# Side-chain swaps in a minibinder against a DUF3303 domain protein

The starting design was an 85-residue minibinder directed at a DUF3303 domain-containing protein from Chloroflexota.

Target sequence: MSKFLFLWESVPGYTPADPNERAALLGKLMEMTKKALDEGQITDWGLFAGGGAGYGIGEGTESDALRGAMQFAPYIKFTVHPVLSLKEVGEVMKSMAG

Starting binder: SELLSDAEFEQYMRVLMRVIADFFAAFGPDDEENLRFAVAFVIMLLAWAREPLSRAQAREIVDRVERDFPSLSREQIEQLRRAAR

Predicted complex (target, then binder):
């Protein structure tokens, strides 16, 4: 059970050229994101102020993280980082002082 | 690509307002998280997706969002107006 930081960004090659299709797709992706938040698959989501990219926070296994990211393929590319808490970092530092 | 004609813009507006309305029907229009999602969606379209909109068309979108979704705060509408410039 790990915490993951998801860095997401739109993939230009898969963005529809038609403005109506683009708006509908983005709406669907936003709906999927909100559902993931409501169901607890992610606990936080944000859009970077520059647009076109953002983040999400979730907990689970590496397989859960992959499965979650794949729901948005091919429209959204993810970079995924496992994350240590401050407590976990402290435990590592304490073990090194030993 | 050239700016949307009046007819194309009218259709685009209908699609956009329906997407936002459906989102709020599914999740609720008075929840702050849901309001932030709707704002993010509109910002992504106006600023990042480079929709082929004139400044007047982009402004009209924000005017319609403000009118149709009154739970959005003044700060959220200002954020949309910055994205529409």
């Amino acid at each position: 059970m790990s915490k993951f930081l998801f860095l997401w960004e739109s993939v230009p090659g898969y963005t529809p050229a038609d403005p109506n299709e683009r708006a509908a797709l983005l709406g669907k992706l936003m709906e999927m994101t909100k559902k993931a938040l409501d169901e607890g698959q992610i606990t936080d989501w944000g859009l970077f102020a520059g647009g076109g990219a953002g983040y999400g926070i979730g907990e689970g296994t590496e397989s859960d993280a992959l499965r979650g990211a794949m729901q948005f393929a091919p429209y959204i590319k993810f970079t995924v980082h496992p994350v240590l808490s401050l407590k976990e970092v402290g435990e590592v530092m304490k073990s090194m002082a030993g | 690509s050239e700016l949307l004609s009046d007819a194309e813009f009218e259709q685009y507006m209908r699609v956009l307002m329906r997407v936002i309305a459906d989102f709020f029907a599914a999740f609720g229009p008075d929840d702050e998280e849901n309001l932030r999602f709707a704002v993010a969606f509109v910002i992504m379209l106006l600023a990042w997706a480079r929709e082929p909109l004139s400044r007047a068309q982009a402004r009209e979108i924000v005017d319609r969002v403000e009118r149709d979704f009154p739970s959005l705060s003044r700060e959220q509408i200002e954020q949309l107006r910055r994205a529409a410039r």

Every structure and binding outcome here was predicted from modeled complexes, and none was measured.

The binder lay against the target with two helices and the loop after the second. Helix 1 ran from the target's Pro19 to its Lys34. Helix 2 set Phe37, Phe41, Met44 and Leu45 against a largely nonpolar surface that included the target's Leu26, Met30 and Trp45. Salt bridges joined binder Glu33 to target Lys34, and binder Glu51 to target Arg22. Each candidate carried swaps in the binder and was compared with the template, the best design up to that point.

## The two helices and the adjoining loop

Introduced together into the template, glutamate 33 to asparagine, leucine 45 to phenylalanine and alanine 49 to aspartate produced a large predicted loss in binding. No reliable pose emerged. The swaps removed the charge paired with target Lys34 and enlarged a side chain resting on target Ala23 and Leu26, but their effects could not be separated.

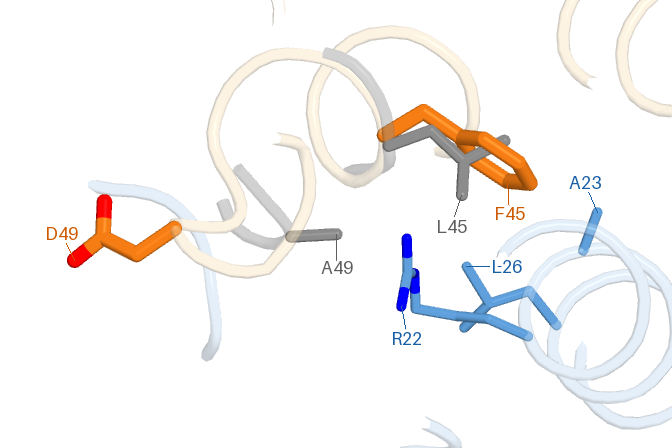
Leucine 45 to phenylalanine and alanine 49 to aspartate near target Arg22, Ala23 and Leu26, with old side chains gray, new ones orange and target residues blue. Only one of the repeated predictions is pictured each time, with dashes for its possible hydrogen bonds; the text follows the consensus of the predictions, so the two can differ.

In simulations, the candidate with glutamine 11 to asparagine, phenylalanine 27 to lysine and asparagine 34 to glutamine bound far less favorably and could not be placed with confidence. Binder Phe27 had covered target Glu31 and Lys34, and binder Asn34 had hydrogen-bonded to that lysine. A new positive charge nearby, or a longer amide, may have disturbed this arrangement.

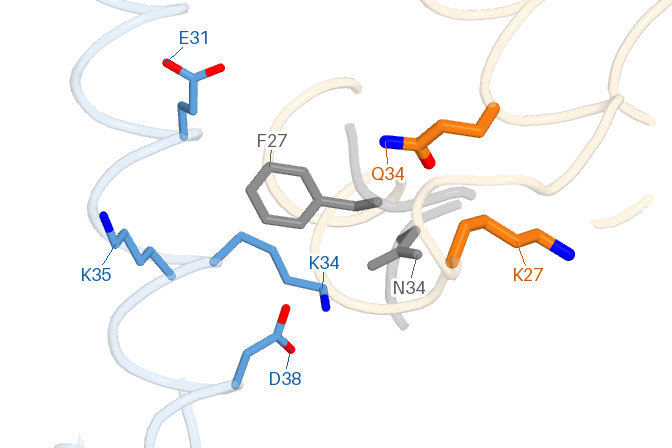
Phenylalanine 27 to lysine and asparagine 34 to glutamine, laid onto the template's pose beside target Glu31, Lys34, Lys35 and Asp38.

Together, tyrosine 12 to asparagine, phenylalanine 27 to alanine and phenylalanine 41 to glutamate seemed to hurt predicted binding badly, leaving the pose uncertain. Each removed an aromatic ring from the interface. Binder Phe41 had lain on target Leu26, Gly27 and Met30, where a buried carboxylate would probably be costly.

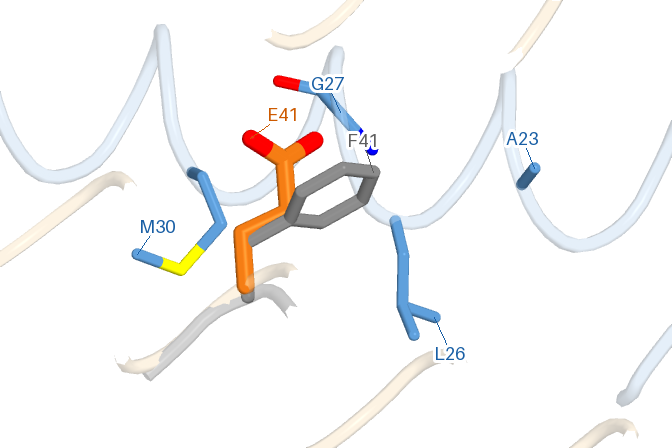
Phenylalanine 41 to glutamate, laid onto the template's pose beside target Ala23, Leu26, Gly27 and Met30.

The candidate with only asparagine 34 to tyrosine was judged far worse in computed binding. It had no dependable pose. The small amide had hydrogen-bonded to target Lys34, and the bulky ring plausibly could neither fit the space nor reproduce that bond.

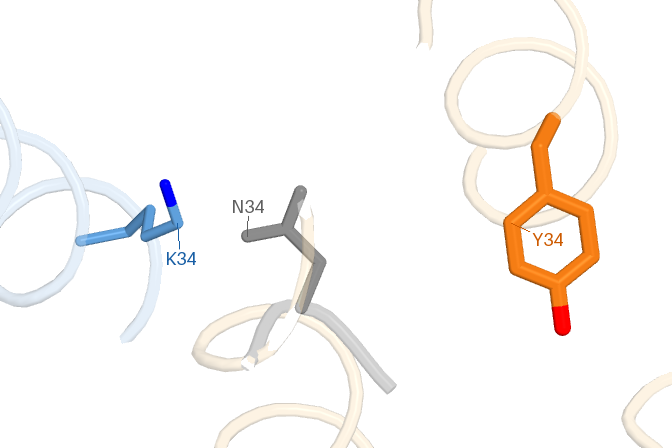
Asparagine 34 to tyrosine, laid onto the template's pose beside target Lys34.

For predicted binding, the combination of valine 19 to alanine, phenylalanine 41 to leucine and isoleucine 43 to valine was strongly detrimental. The model found no convincing placement. Binder Val19 and Ile43 had only grazed the target, whereas Phe41 sat centrally. Shrinking all three may have loosened the interface or the binder's own core.

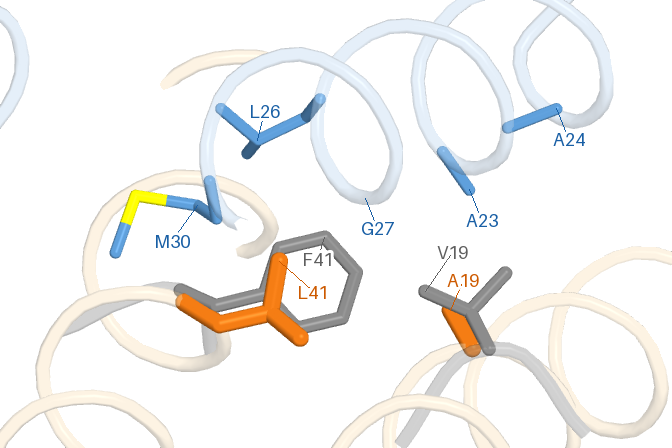
Phenylalanine 41 to leucine and valine 19 to alanine near target Ala23, Ala24, Leu26, Gly27 and Met30.

Tyrosine 12 to arginine, leucine 45 to phenylalanine and glutamate 51 to alanine left the design a much weaker predicted binder, with no trustworthy pose. The swaps removed the ring on target Pro19 and the salt bridge partner of target Arg22. Binder Phe45 had now appeared in two poor candidates, though never alone.

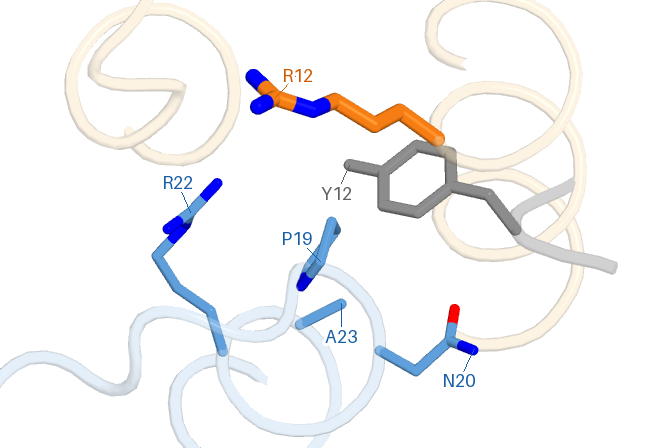
Tyrosine 12 to arginine near target Pro19, Asn20, Arg22 and Ala23.

## Around the target's Glu31 and Lys34

Introduced into the template, valine 15 to threonine, alanine 26 to glutamate and glutamate 33 to arginine produced a predicted loss in binding. Binder Thr15 kept the valine's contact with target Asn20 and added a hydrogen bond. Binder Glu26 paired with target Lys35 but approached the like-charged Glu31, while binder Arg33 gave up the bridge to target Lys34 and made no lasting contact. The electrostatic costs may have outweighed the new bonds.

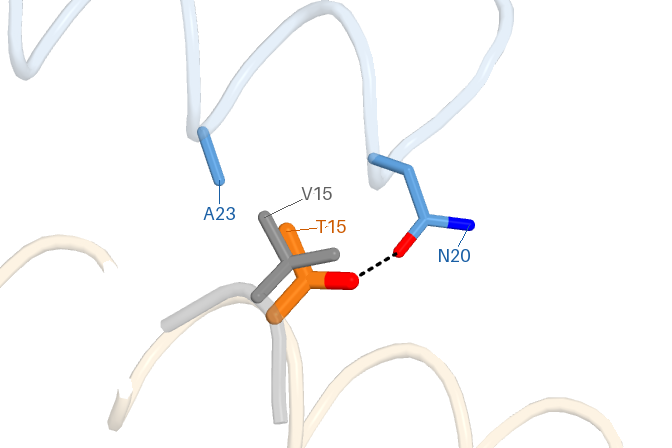
Valine 15 to threonine near target Asn20 and Ala23.

In simulations, the candidate with phenylalanine 37 to leucine bound far more favorably. The leucine retained the ring's contacts with target Lys34, Leu37 and Trp45 but no longer reached Met30 or Thr33. Binder Phe23 now met target Met30, binder Phe27 reached target Lys35 and binder Tyr12 touched target Ala23, although helix 2 lost some other contacts. The smaller side chain probably let helix 1 settle more closely. This candidate became the template.

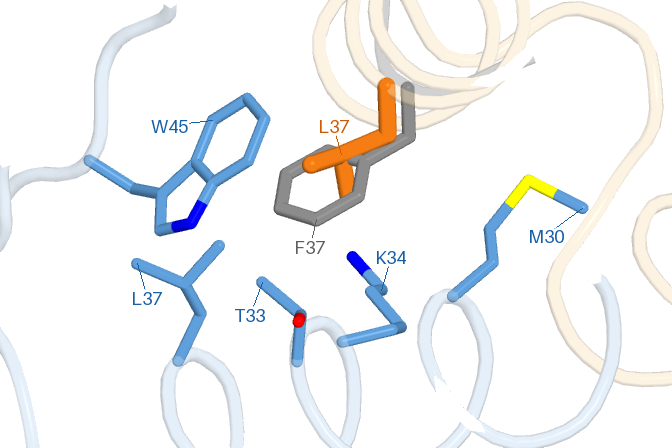
Phenylalanine 37 to leucine among target Met30, Thr33, Lys34, Leu37 and Trp45.

## Helix 1 and the loop near the target's Arg22

Tyrosine 12 to tryptophan, valine 15 to leucine and leucine 16 to isoleucine together seemed to hurt predicted binding severely. Yet binder Trp12 gained a hydrogen bond to the backbone of target Pro19, Leu15 extended its reach to target Ala23, and Ile16 still touched that alanine. Binder Phe41 lost target Thr33, and binder Ala47 lost target Gly51, but the contacts did not explain so large a decline.

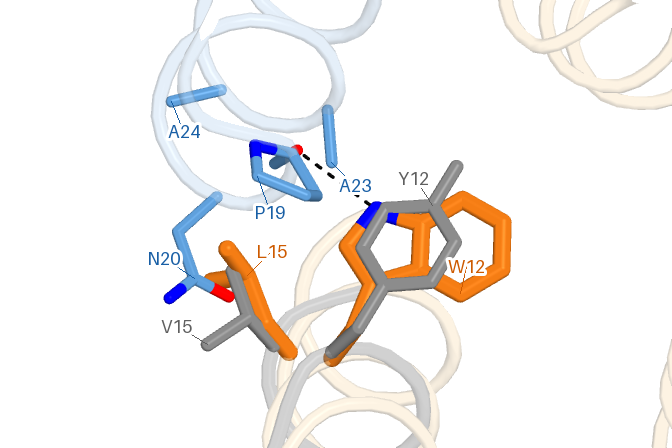
Tyrosine 12 to tryptophan and valine 15 to leucine near target Pro19, Asn20, Ala23 and Ala24.

The candidate with arginine 14 to aspartate was judged about equivalent in computed binding. Neither side chain held a contact with the target, which probably explained why reversing the charge mattered so little. The template stayed unchanged.

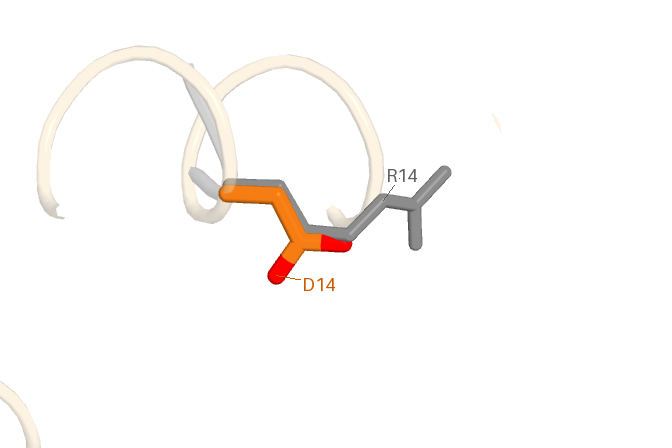
Arginine 14 to aspartate, with no target residue close enough to be drawn.

For predicted binding, the set of glutamine 11 to asparagine, valine 19 to tyrosine and phenylalanine 23 to lysine was highly detrimental. Its placement was unresolved. Binder Phe23 had lain across target Met30, Glu31 and Lys34, a poor setting for a buried positive charge. Tyr19 may also have crowded the helix surface around target Gly27.

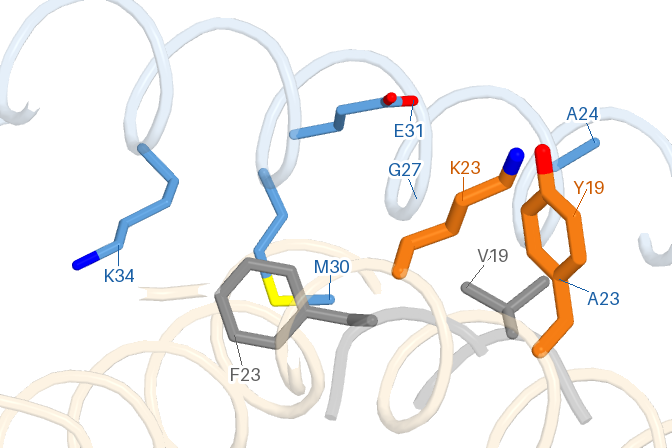
Phenylalanine 23 to lysine and valine 19 to tyrosine, laid onto the template's pose beside target Ala23, Ala24, Gly27, Met30, Glu31 and Lys34.

Glutamate 51 to aspartate left the design an about equally good predicted binder. The shorter acid preserved the salt bridge and lay against target Arg22, suggesting that either length served. Binder Trp48 traded target Ser10 for Leu26. The swap was not carried forward.

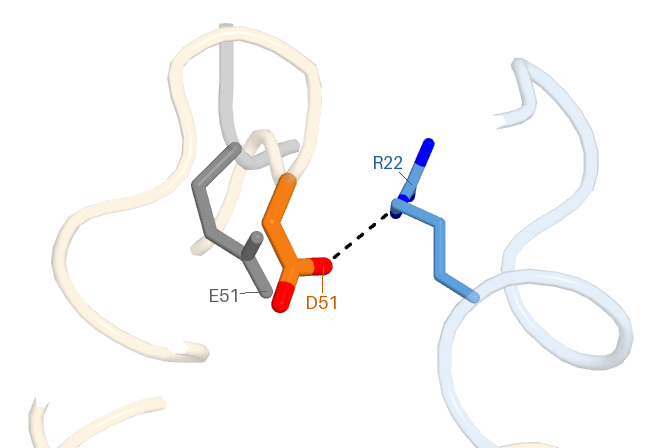
Glutamate 51 to aspartate beside target Arg22.

Introduced alone into the template, phenylalanine 23 to tyrosine produced a large predicted loss in binding. The complex could no longer be modeled reliably. Because only a hydroxyl had been added, the site against target Met30, Glu31 and Lys34 appeared too tight or too sheltered for a polar tip, consistent with the earlier lysine result.

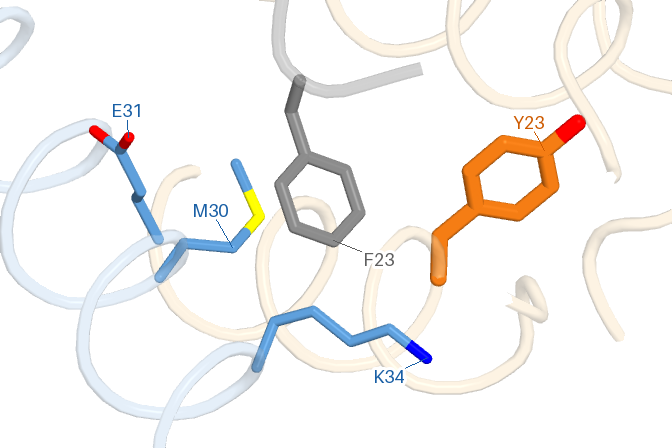
Phenylalanine 23 to tyrosine, laid onto the template's pose beside target Met30, Glu31 and Lys34.

## The rim of the interface

In simulations, the candidate with alanine 49 to asparagine bound about as favorably as the template. Neither residue engaged the target consistently. Contacts shifted elsewhere, including a new salt bridge from binder Asp31 to target Lys34, without net benefit, and the template was retained.

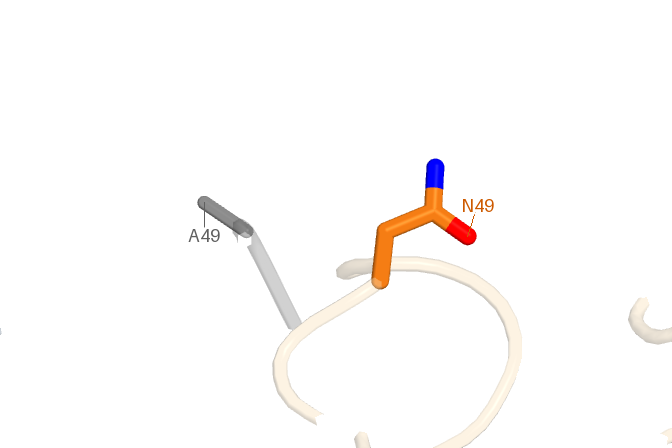
Alanine 49 to asparagine, with the old binder laid onto the new pose and no target residue close enough to be drawn.

Glutamate 2 to arginine, alanine 26 to lysine and alanine 49 to asparagine together seemed to help predicted binding. Where the alanine had made no steady contact, binder Lys26 lay along target Glu31 and formed a salt bridge with it. Binder Arg2 and Asn49 stayed clear of the target, and Asn49 alone had been neutral. The lysine was therefore the likeliest contributor, although it was never separated from Arg2. All three swaps entered the template.

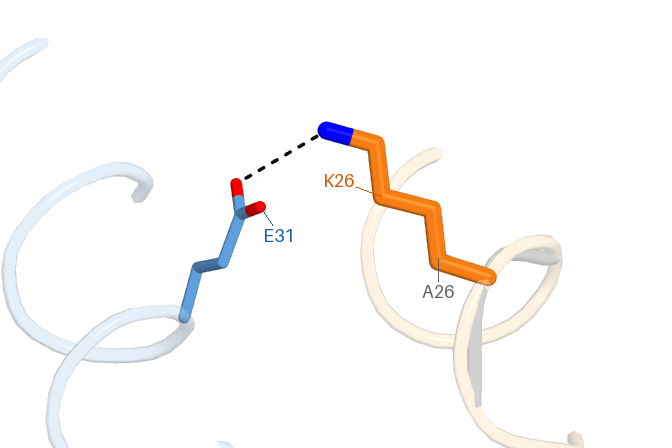
Alanine 26 to lysine beside target Glu31.

The candidate with glutamine 11 to arginine, glutamate 33 to glutamine and tryptophan 48 to glutamine was judged roughly equivalent in computed binding. Binder Arg11, like the glutamine before it, only brushed target Asn20. Binder Gln33 exchanged the salt bridge to target Lys34 for a hydrogen bond and removed a like charge near target Asp38. Binder Gln48 gave up the tryptophan's hydrogen bond to target Ser10 and its contacts with Leu25 and Leu26. Gains and losses may have canceled, and the swaps were not kept.

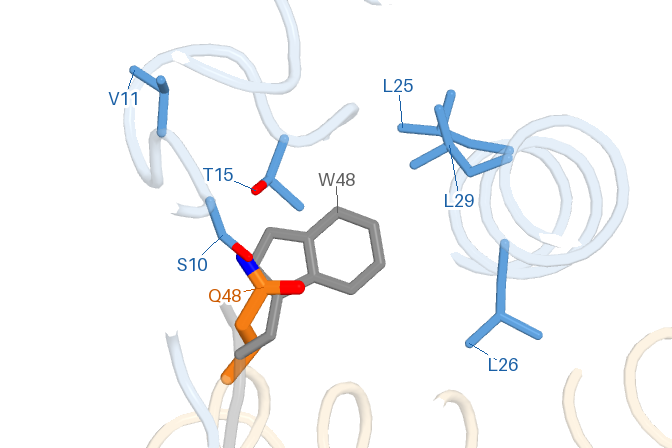
Tryptophan 48 to glutamine near target Ser10, Val11, Thr15, Leu25, Leu26 and Leu29.

## What the predictions favored

The best design carried glutamate 2 to arginine, alanine 26 to lysine, phenylalanine 37 to leucine and alanine 49 to asparagine. It was predicted to bind far better than the starting design, through a confidently modeled interface.

Final binder: SRLLSDAEFEQYMRVLMRVIADFFAKFGPDDEENLRLAVAFVIMLLAWNREPLSRAQAREIVDRVERDFPSLSREQIEQLRRAAR

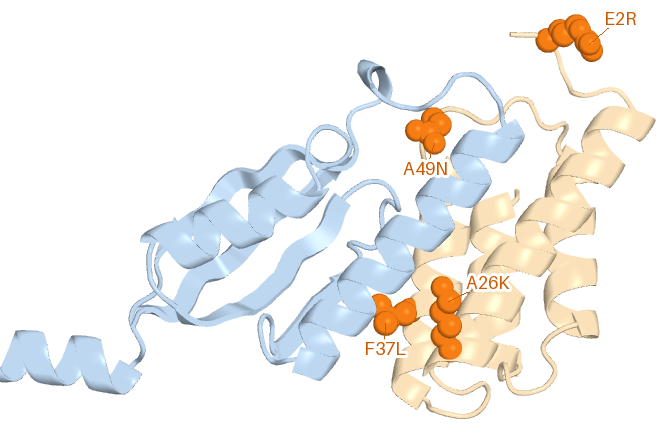
The final complex, with the target pale blue, the binder pale orange and the side chains that differ from the start as orange spheres.

The predictions favored a closely fitted nonpolar center. The clearest preferences were for leucine over phenylalanine at binder position 37, against target Lys34, Leu37 and Trp45, and for phenylalanine over tyrosine at position 23, against target Met30. Binder Tyr12, Phe27, Phe41 and Leu45 also carried the interface. Every candidate that replaced one of them fared much worse, though always with other swaps present.

Around that center, the models favored a small amide at binder position 34 for target Lys34, a lysine at 26 for target Glu31, and an acid of either length at 51 for target Arg22. Binder positions 14 and 49 tolerated single polar swaps, and glutamines at 33 and 48 were accepted in combination. The features to avoid were a bulky ring at 34, a polar tip at 23 and, less certainly, charge on the nonpolar patch around target Leu26 and Met30 or an acid beside target Glu31.